# A nanobody against a plasmid stabilization protein

The surface this nanobody covers is a stretch of beta strands and adjoining loops on a plasmid stabilization protein from Actinomycetes, where hydrophobic side chains lie among charged and polar ones.

Target: MSDWTWEYLPDAENVVGGLDPQIKHDVERLAQRLADAAAVKYLGDPPIHESGVSRLLDHAEGRLIVWYQEHRRLTTVLIIRVQHWPESDAP

Starting nanobody: QVQLQESGGGLVQAGGSLRLSCAVSGIPVDIVIPYWYRQAPGKQRELVAIILTSGSTMYADSAKGRFTISRDNTKNTVYLQMDNLKPEDTAVYYCNAQNPWDSYWGQGTQVTVSS

The predicted pose of the binder on its target:
């Protein structure tokens, strides 16, 4: 169970708008895993009085690199930038 | 202000080795993602290697097994160790550092591999 969610910042078009639908789907699955991980990471931490936005983080999976932040007050992973390296199409 | 300065290029025989350095000033190197790119004459600039803030690395197929990207946070410097060099590695090598909002480039260092 996770009470964390994720969102694109500022929105999906700016972050993933130019990506193929399959790559966008992969990003969204990764974003959910990052939210689930944040829920575990902050489990049992004391209540926060400030925004609690983390420093800028990155994560790679396959040929995806995702920049994100963890917003503790909102319990939300903010996906800020996605880079995808196309695979080489060797014959 | 952020500046990247590559060094360590030169002329080397095929099969040889070179180590490129990218001195970063104006920003801590551990809060950006360093990249090495290269561009041979008449070709598009291509990615060679990446080192994530975690220290994990990614390589282009042409570089795997021969090149190693690394970072020294105390010297604020990124390295590319290039072993078993081949004439097709001849290019200008560029250091690039990125965060989500900014991208910083060095001016490049020439690597020439003779047969």
């Amino acid at each position: 169970m996770s009470d964390w969610t994720w969102e694109y910042l500022p929105d999906a078009e700016n972050v993933v708008g130019g990506l193929d639908p399959q790559i966008k789907h992969d990003v969204e699955r990764l974003a959910q895993r990052l939210a689930d991980a944040a829920a575990v990471k902050y489990l049992g931490d004391p209540p926060i009085h400030e925004s609690g936005v983390s420093r800028l983080l990155d994560h790679a999976e396959g040929r995806l690199i995702v920049w994100y932040q963890e917003h503790r007050r909102l319990t939300t992973v903010l996906i800020i930038r996605v880079q995808h390296w196309p695979e080489s199409d060797a014959p | 202000q952020v500046q990247l300065q590559e060094s360590g290029g030169g002329l080397v025989q095929a099969g040889g080795s070179l180590r490129l350095s990218c001195a970063v000033s104006g920003i801590p190197v551990d809060i950006v993602i360093p990249y090495w790119y290269r561009q041979a004459p008449g070709k598009q600039r291509e990615l060679v290697a990446i080192i994530l803030t975690s220290g994990s690395t990614m390589y282009a197929d042409s570089a795997k097994g021969r090149f190693t990207i690394s970072r020294d946070n105390t010297k604020n410097t990124v390295y590319l160790q290039m072993d078993n060099l081949k004439p097709e590695d001849t290019a200008v090598y560029y250091c690039n550092a990125q965060n989500p909002w900014d991208s910083y480039w060095g001016q490049g260092t020439q690597v020439t591999v003779s047969s």

Residues are numbered sequentially along each chain, without an antibody numbering scheme. All structures and binding effects here are computed, not measured. Each mutant is compared with its parent, the best design so far, initially the starting nanobody.

## M58V and W101F

The predicted effect of M58V with W101F is to weaken binding. In the parent, CDR2 Met58 rests against target Ala60, Ile65 and Trp85, while CDR3 Trp101 meets target Leu56. Both replacements are smaller and may cover less hydrophobic surface, but the mutant has no reliable docking, and neither can be singled out.

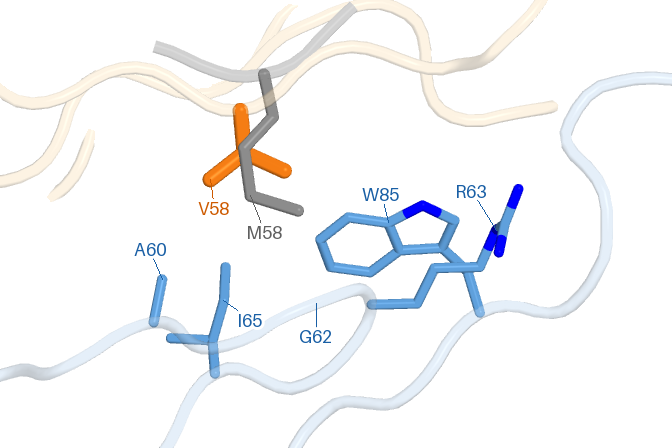
M58V near target Ala60, Ile65 and Trp85, with the old side chain gray, the new one orange and target residues blue. In every panel, a dashed line is a polar contact in that particular model; some don't hold up in repeat predictions, and the text doesn't count them.

## L52A

Our calculations indicate that L52A is roughly neutral toward complex formation. CDR2 Leu52 contacts target Asp58, Ala60 and Ile65, whereas alanine only grazes the first two. Leucine's full bulk seems dispensable, though the parent is retained.

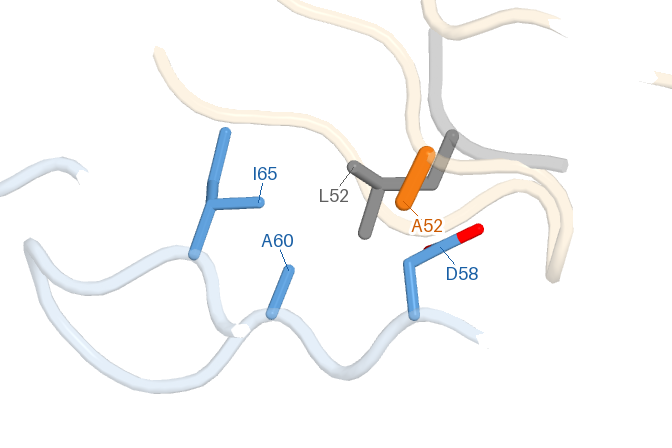
L52A beside target Asp58, Ala60 and Ile65.

## I50M

Versus the parent, I50M is predicted to bind worse. CDR2 Ile50 sits against target Ile65 and Trp85, and the mutant cannot be placed with confidence. Methionine is also hydrophobic, so isoleucine's compact, branched shape may be what matters.

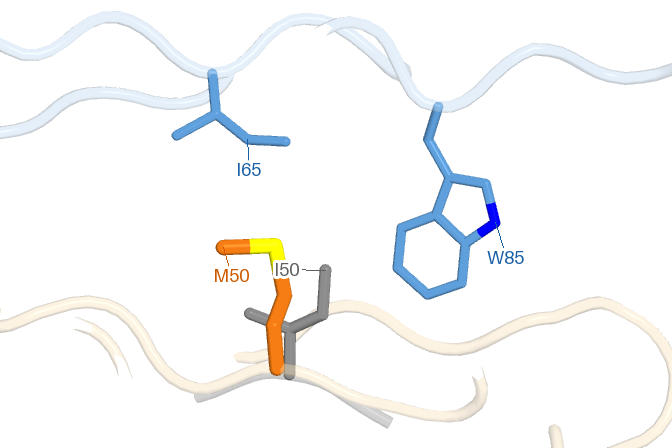
I50M beside target Ile65 and Trp85.

## Q98N

Computed affinity declines with Q98N. CDR3 Gln98 hydrogen-bonds to target Arg81 and Gln83. Asparagine keeps the amide but is one carbon shorter and plausibly falls short of these partners, though the docking is too uncertain to tell.

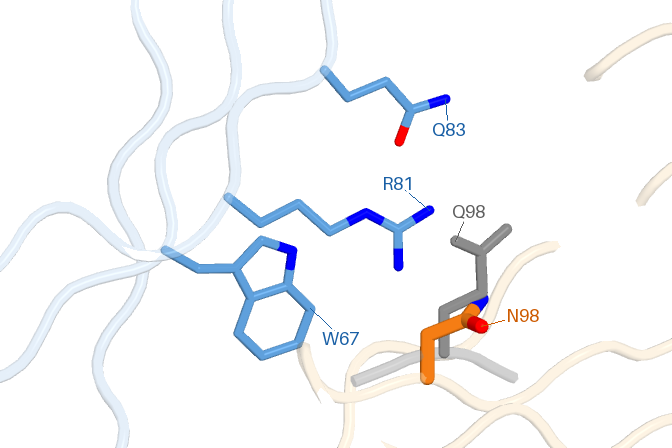
Q98N near target Trp67, Arg81 and Gln83.

## I50M and T53H

Set I50M with T53H against the parent, and the mutant is expected to bind far more weakly. Its placement is unresolved. CDR2 Thr53 normally hydrogen-bonds to target Asp58 through both backbone and side chain. The loss exceeds that of I50M alone, suggesting that the bulkier histidine disrupts this arrangement.

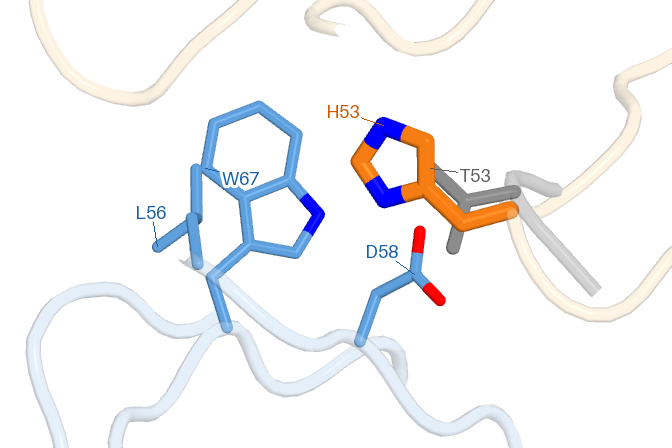
T53H near target Leu56, Asp58 and Trp67.

## M58P and N99T

What M58P and N99T do to modelled binding is weaken it greatly, leaving no dependable pose. Proline removes binder Met58's long side chain and constrains the backbone. CDR3 Asn99 makes a backbone hydrogen bond to target Arg81, which branched threonine might disturb. Either could be responsible.

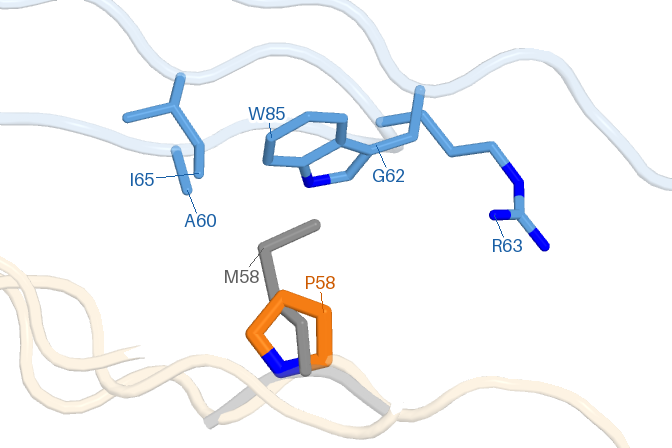
M58P, laid onto the parent's pose, near target Ala60, Ile65 and Trp85.

## N99T and P100V

Calculations indicate that N99T with P100V strongly disfavors the complex. CDR3 Pro100 nestles among target Leu56, Trp67, Ile80 and Arg81, next to binder Asn99's backbone bond. Changing both may reshape the loop, but no credible docking emerges to show this.

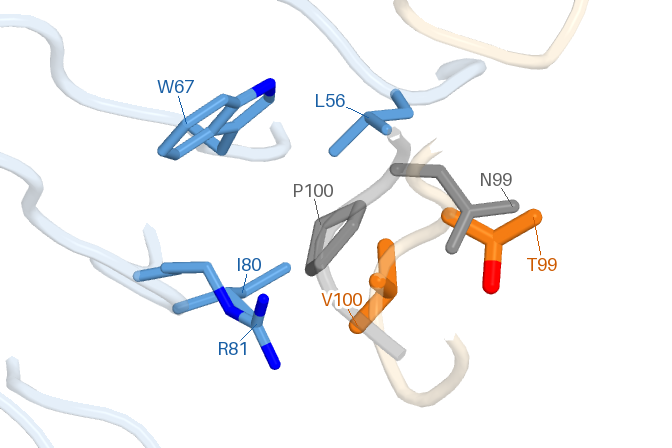
P100V and N99T near target Leu56, Trp67, Ile80 and Arg81.

## P100I

Compared with the parent, P100I is predicted to bind much worse. It has no settled position on the target. Isoleucine is hydrophobic but lacks proline's ring, which probably both holds CDR3 in shape and fits against target Trp67.

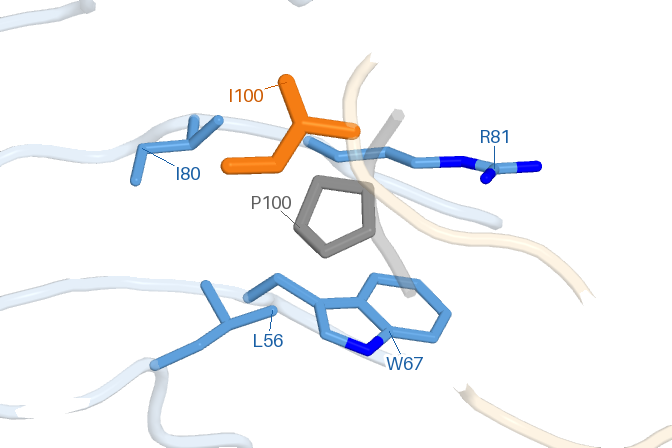
P100I among target Leu56, Trp67, Ile80 and Arg81.

## M58W

Predicted affinity falls steeply with M58W, and the docking becomes unreliable. Methionine can bend to follow target Ala60, Ile65 and Trp85, which a broad, rigid indole presumably cannot. Together with the valine and proline mutants, this hints that the site suits a slender, flexible chain.

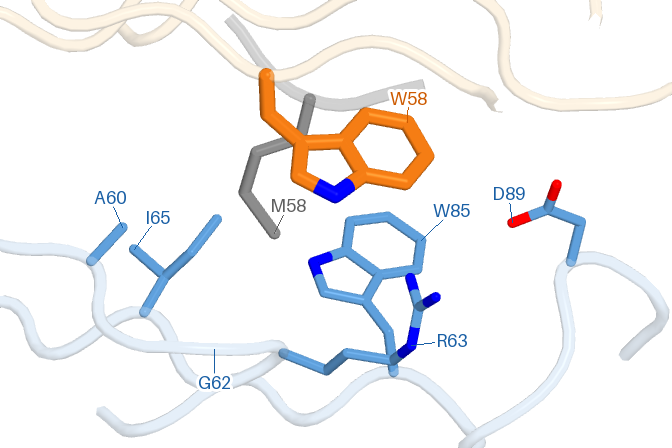
M58W near target Ala60, Arg63, Ile65 and Trp85.

## I33W

I33W and the parent are expected to bind about equally. CDR1 Ile33 touches target Asp58 and Trp67. Tryptophan keeps both, reaches target Ile65 and Val66, and adds a hydrogen bond to Asp58. Additional contacts need not bring a gain, and the substitution is not carried forward.

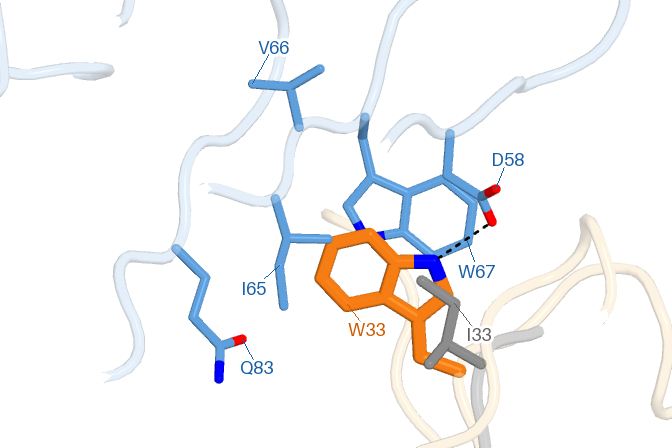
I33W near target Asp58, Ile65, Val66 and Trp67.

## P100L

The computed effect of P100L is a large weakening. No trustworthy pose replaces proline's contacts with target Leu56, Trp67, Ile80 and Arg81. Leucine branches differently from isoleucine yet fares similarly, again pointing to the ring.

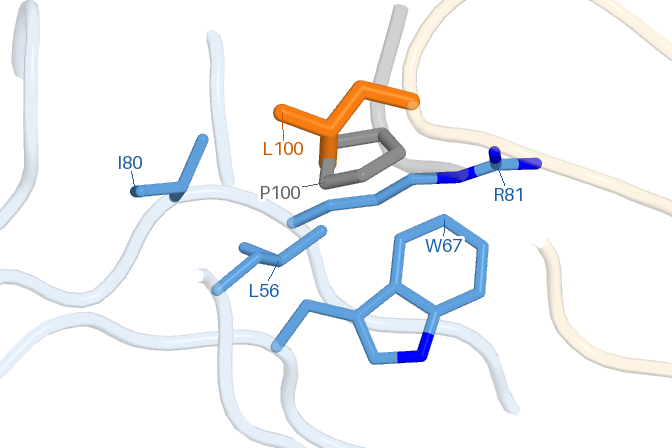
P100L among target Leu56, Trp67, Ile80 and Arg81.

## I31R and P34M

Our calculations indicate that I31R with P34M favors complex formation. CDR1 Ile31 only brushes target Trp67, while its arginine replacement lies against target Arg55 despite their like charges. Binder position 34 makes no consistent target contact as either residue. Arginines can stack, and removing proline may relax CDR1, but the contacts do not settle the cause. This mutant becomes the parent.

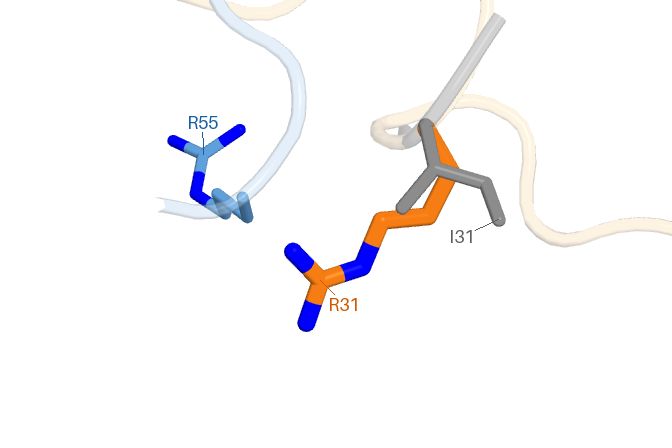
I31R beside target Arg55.

## S54P

Versus its new parent, S54P is predicted to bind far better. CDR2 position 54 merely skims target Asp58 before and after. Nearby, binder Leu52 gains contact with target His59 and binder Met58 with target Arg63, while binder Thr53 loses contact with target Trp67. Proline probably acts indirectly, steadying the loop in a favorable shape. S54P joins I31R and P34M in the parent.

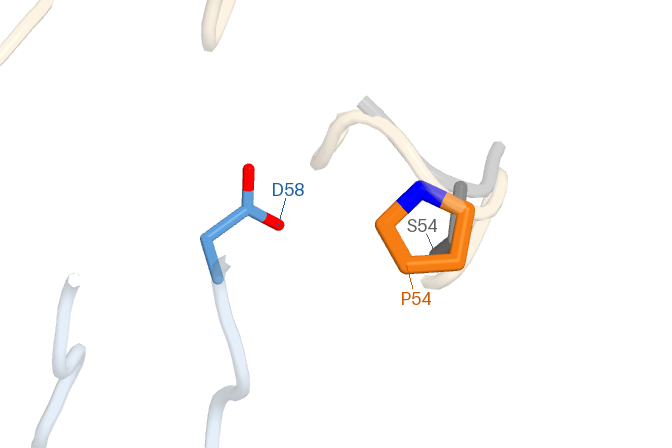
S54P beside target Asp58.

## M58S and Q98V

Modelled affinity drops sharply with M58S and Q98V. In this parent, binder Met58 covers target Ala60, Arg63 and Ile65, and binder Gln98 hydrogen-bonds to target Gln83. Serine lacks the hydrophobic reach and valine the amide. Either loss could explain why no convincing docking remains.

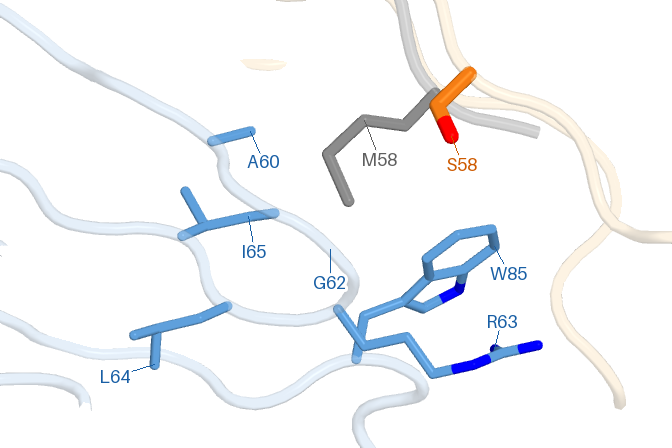
M58S near target Ala60, Arg63, Ile65 and Trp85.

## L52Y

Between L52Y and the parent, the mutant is expected to bind far more weakly. Tyrosine keeps target Ala60 and Ile65 but loses Asp58 and His59, and the nanobody shifts. Binder Thr53 regains target Trp67, but binder Tyr35 loses its hydrogen bond to target Gln83, and binder Ile50 leaves target Ile65 and Trp85. Since alanine was tolerated in an earlier parent, excess bulk is the likely problem.

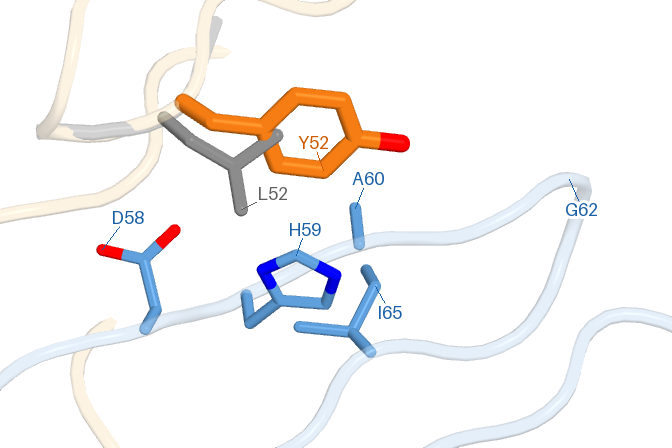
L52Y near target Asp58, His59, Ala60 and Ile65.

## L52F and N99K

What L52F and N99K do to predicted binding is weaken it severely. Phenylalanine may crowd the target around Ala60 as tyrosine seems to, and lysine brings positive charge near target Arg81. With the docking uncertain, their contributions cannot be separated.

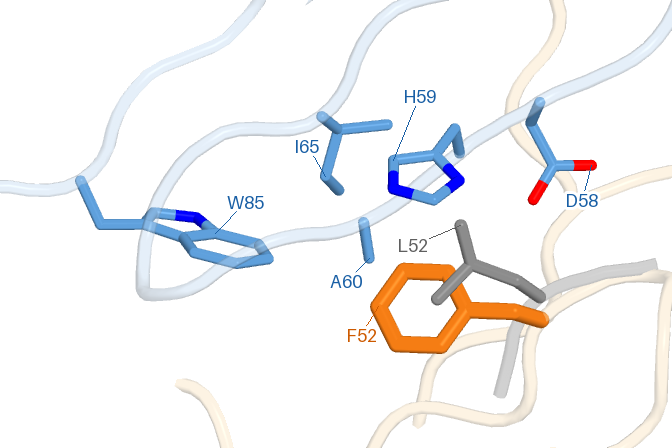
L52F near target Asp58, His59, Ala60 and Ile65.

## I33Y and L52P

Calculations indicate that I33Y with L52P heavily disfavors the complex, and no firm pose emerges. Both original side chains contact target Asp58. Binder position 33 has accepted tryptophan, so distortion of CDR2 by proline is the likelier cause, although neither substitution is tested alone.

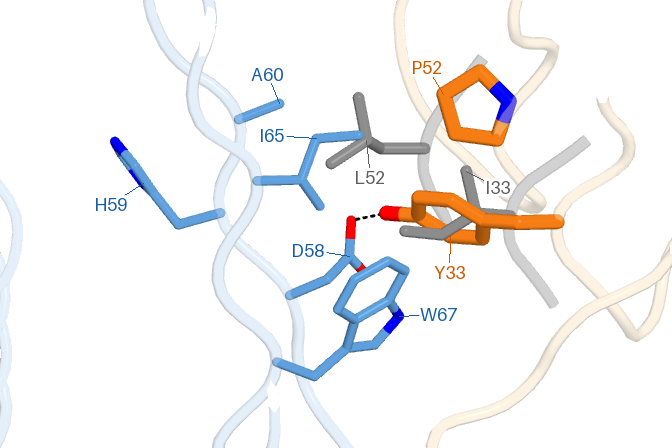
I33Y and L52P near target Asp58, Ala60, Ile65 and Trp67.

## Y35R and I50G

Relative to the parent, Y35R with I50G is predicted to bind much worse. Arginine preserves binder Tyr35's hydrogen bond to target Gln83 but not its contact with target Trp85. Glycine gives up binder Ile50's hold on target Ile65 and Trp85. Binder Gln98 gains target Trp67 but loses its bond to Gln83, and binder Met58 leaves target Arg63. Uncovering the hydrophobic patch is a plausible shared cause.

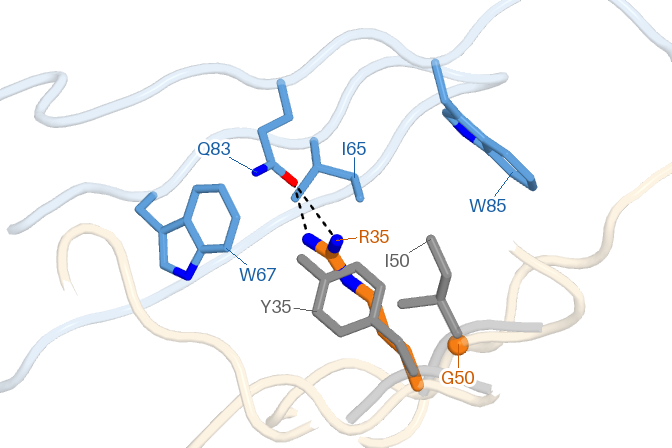
Y35R and I50G near target Ile65, Gln83 and Trp85.

## What this target wants from a binder

The best design carries I31R, P34M and S54P. It has a confidently modelled interface and is predicted to bind far better than the starting nanobody.

Final nanobody: QVQLQESGGGLVQAGGSLRLSCAVSGIPVDRVIMYWYRQAPGKQRELVAIILTPGSTMYADSAKGRFTISRDNTKNTVYLQMDNLKPEDTAVYYCNAQNPWDSYWGQGTQVTVSS

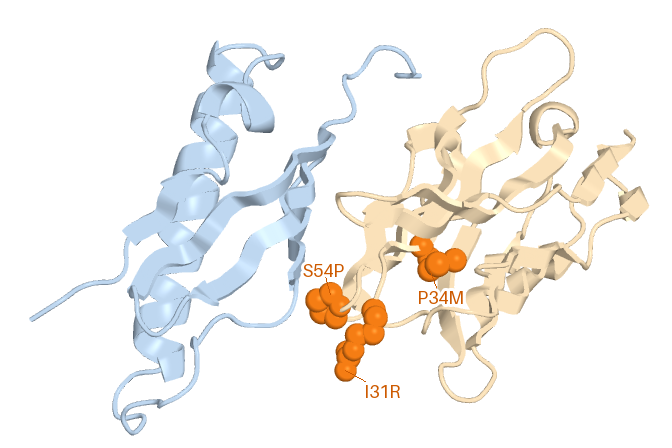
The final complex, with the target pale blue, the binder pale orange and side chains that differ from the start as orange spheres.

The predictions favor keeping the target's hydrophobic patch around Ala60, Ile65 and Trp85 covered with well-fitting side chains: branched Ile50, flexible Met58 and a modest aliphatic residue at binder position 52, flanked by Tyr35 and framework Leu47. They also favor binder Pro100 against target Leu56, Trp67, Ile80 and Arg81.

The favored polar contacts pair binder Thr53 with target Asp58, binder Tyr35 and full-length Gln98 with target Gln83, and the CDR3 backbone with target Arg81. Binder Asp61 forms a salt bridge with target Arg63, though its importance is untested.

The computed gains come from the margins, through binder Pro54 and the Arg31 and Met34 pair, while position 33 accepts tryptophan without benefit. The predictions argue against aromatic bulk at binder positions 52 and 58, shortening Gln98, and replacing Ile50 or Pro100, even with another hydrophobic residue.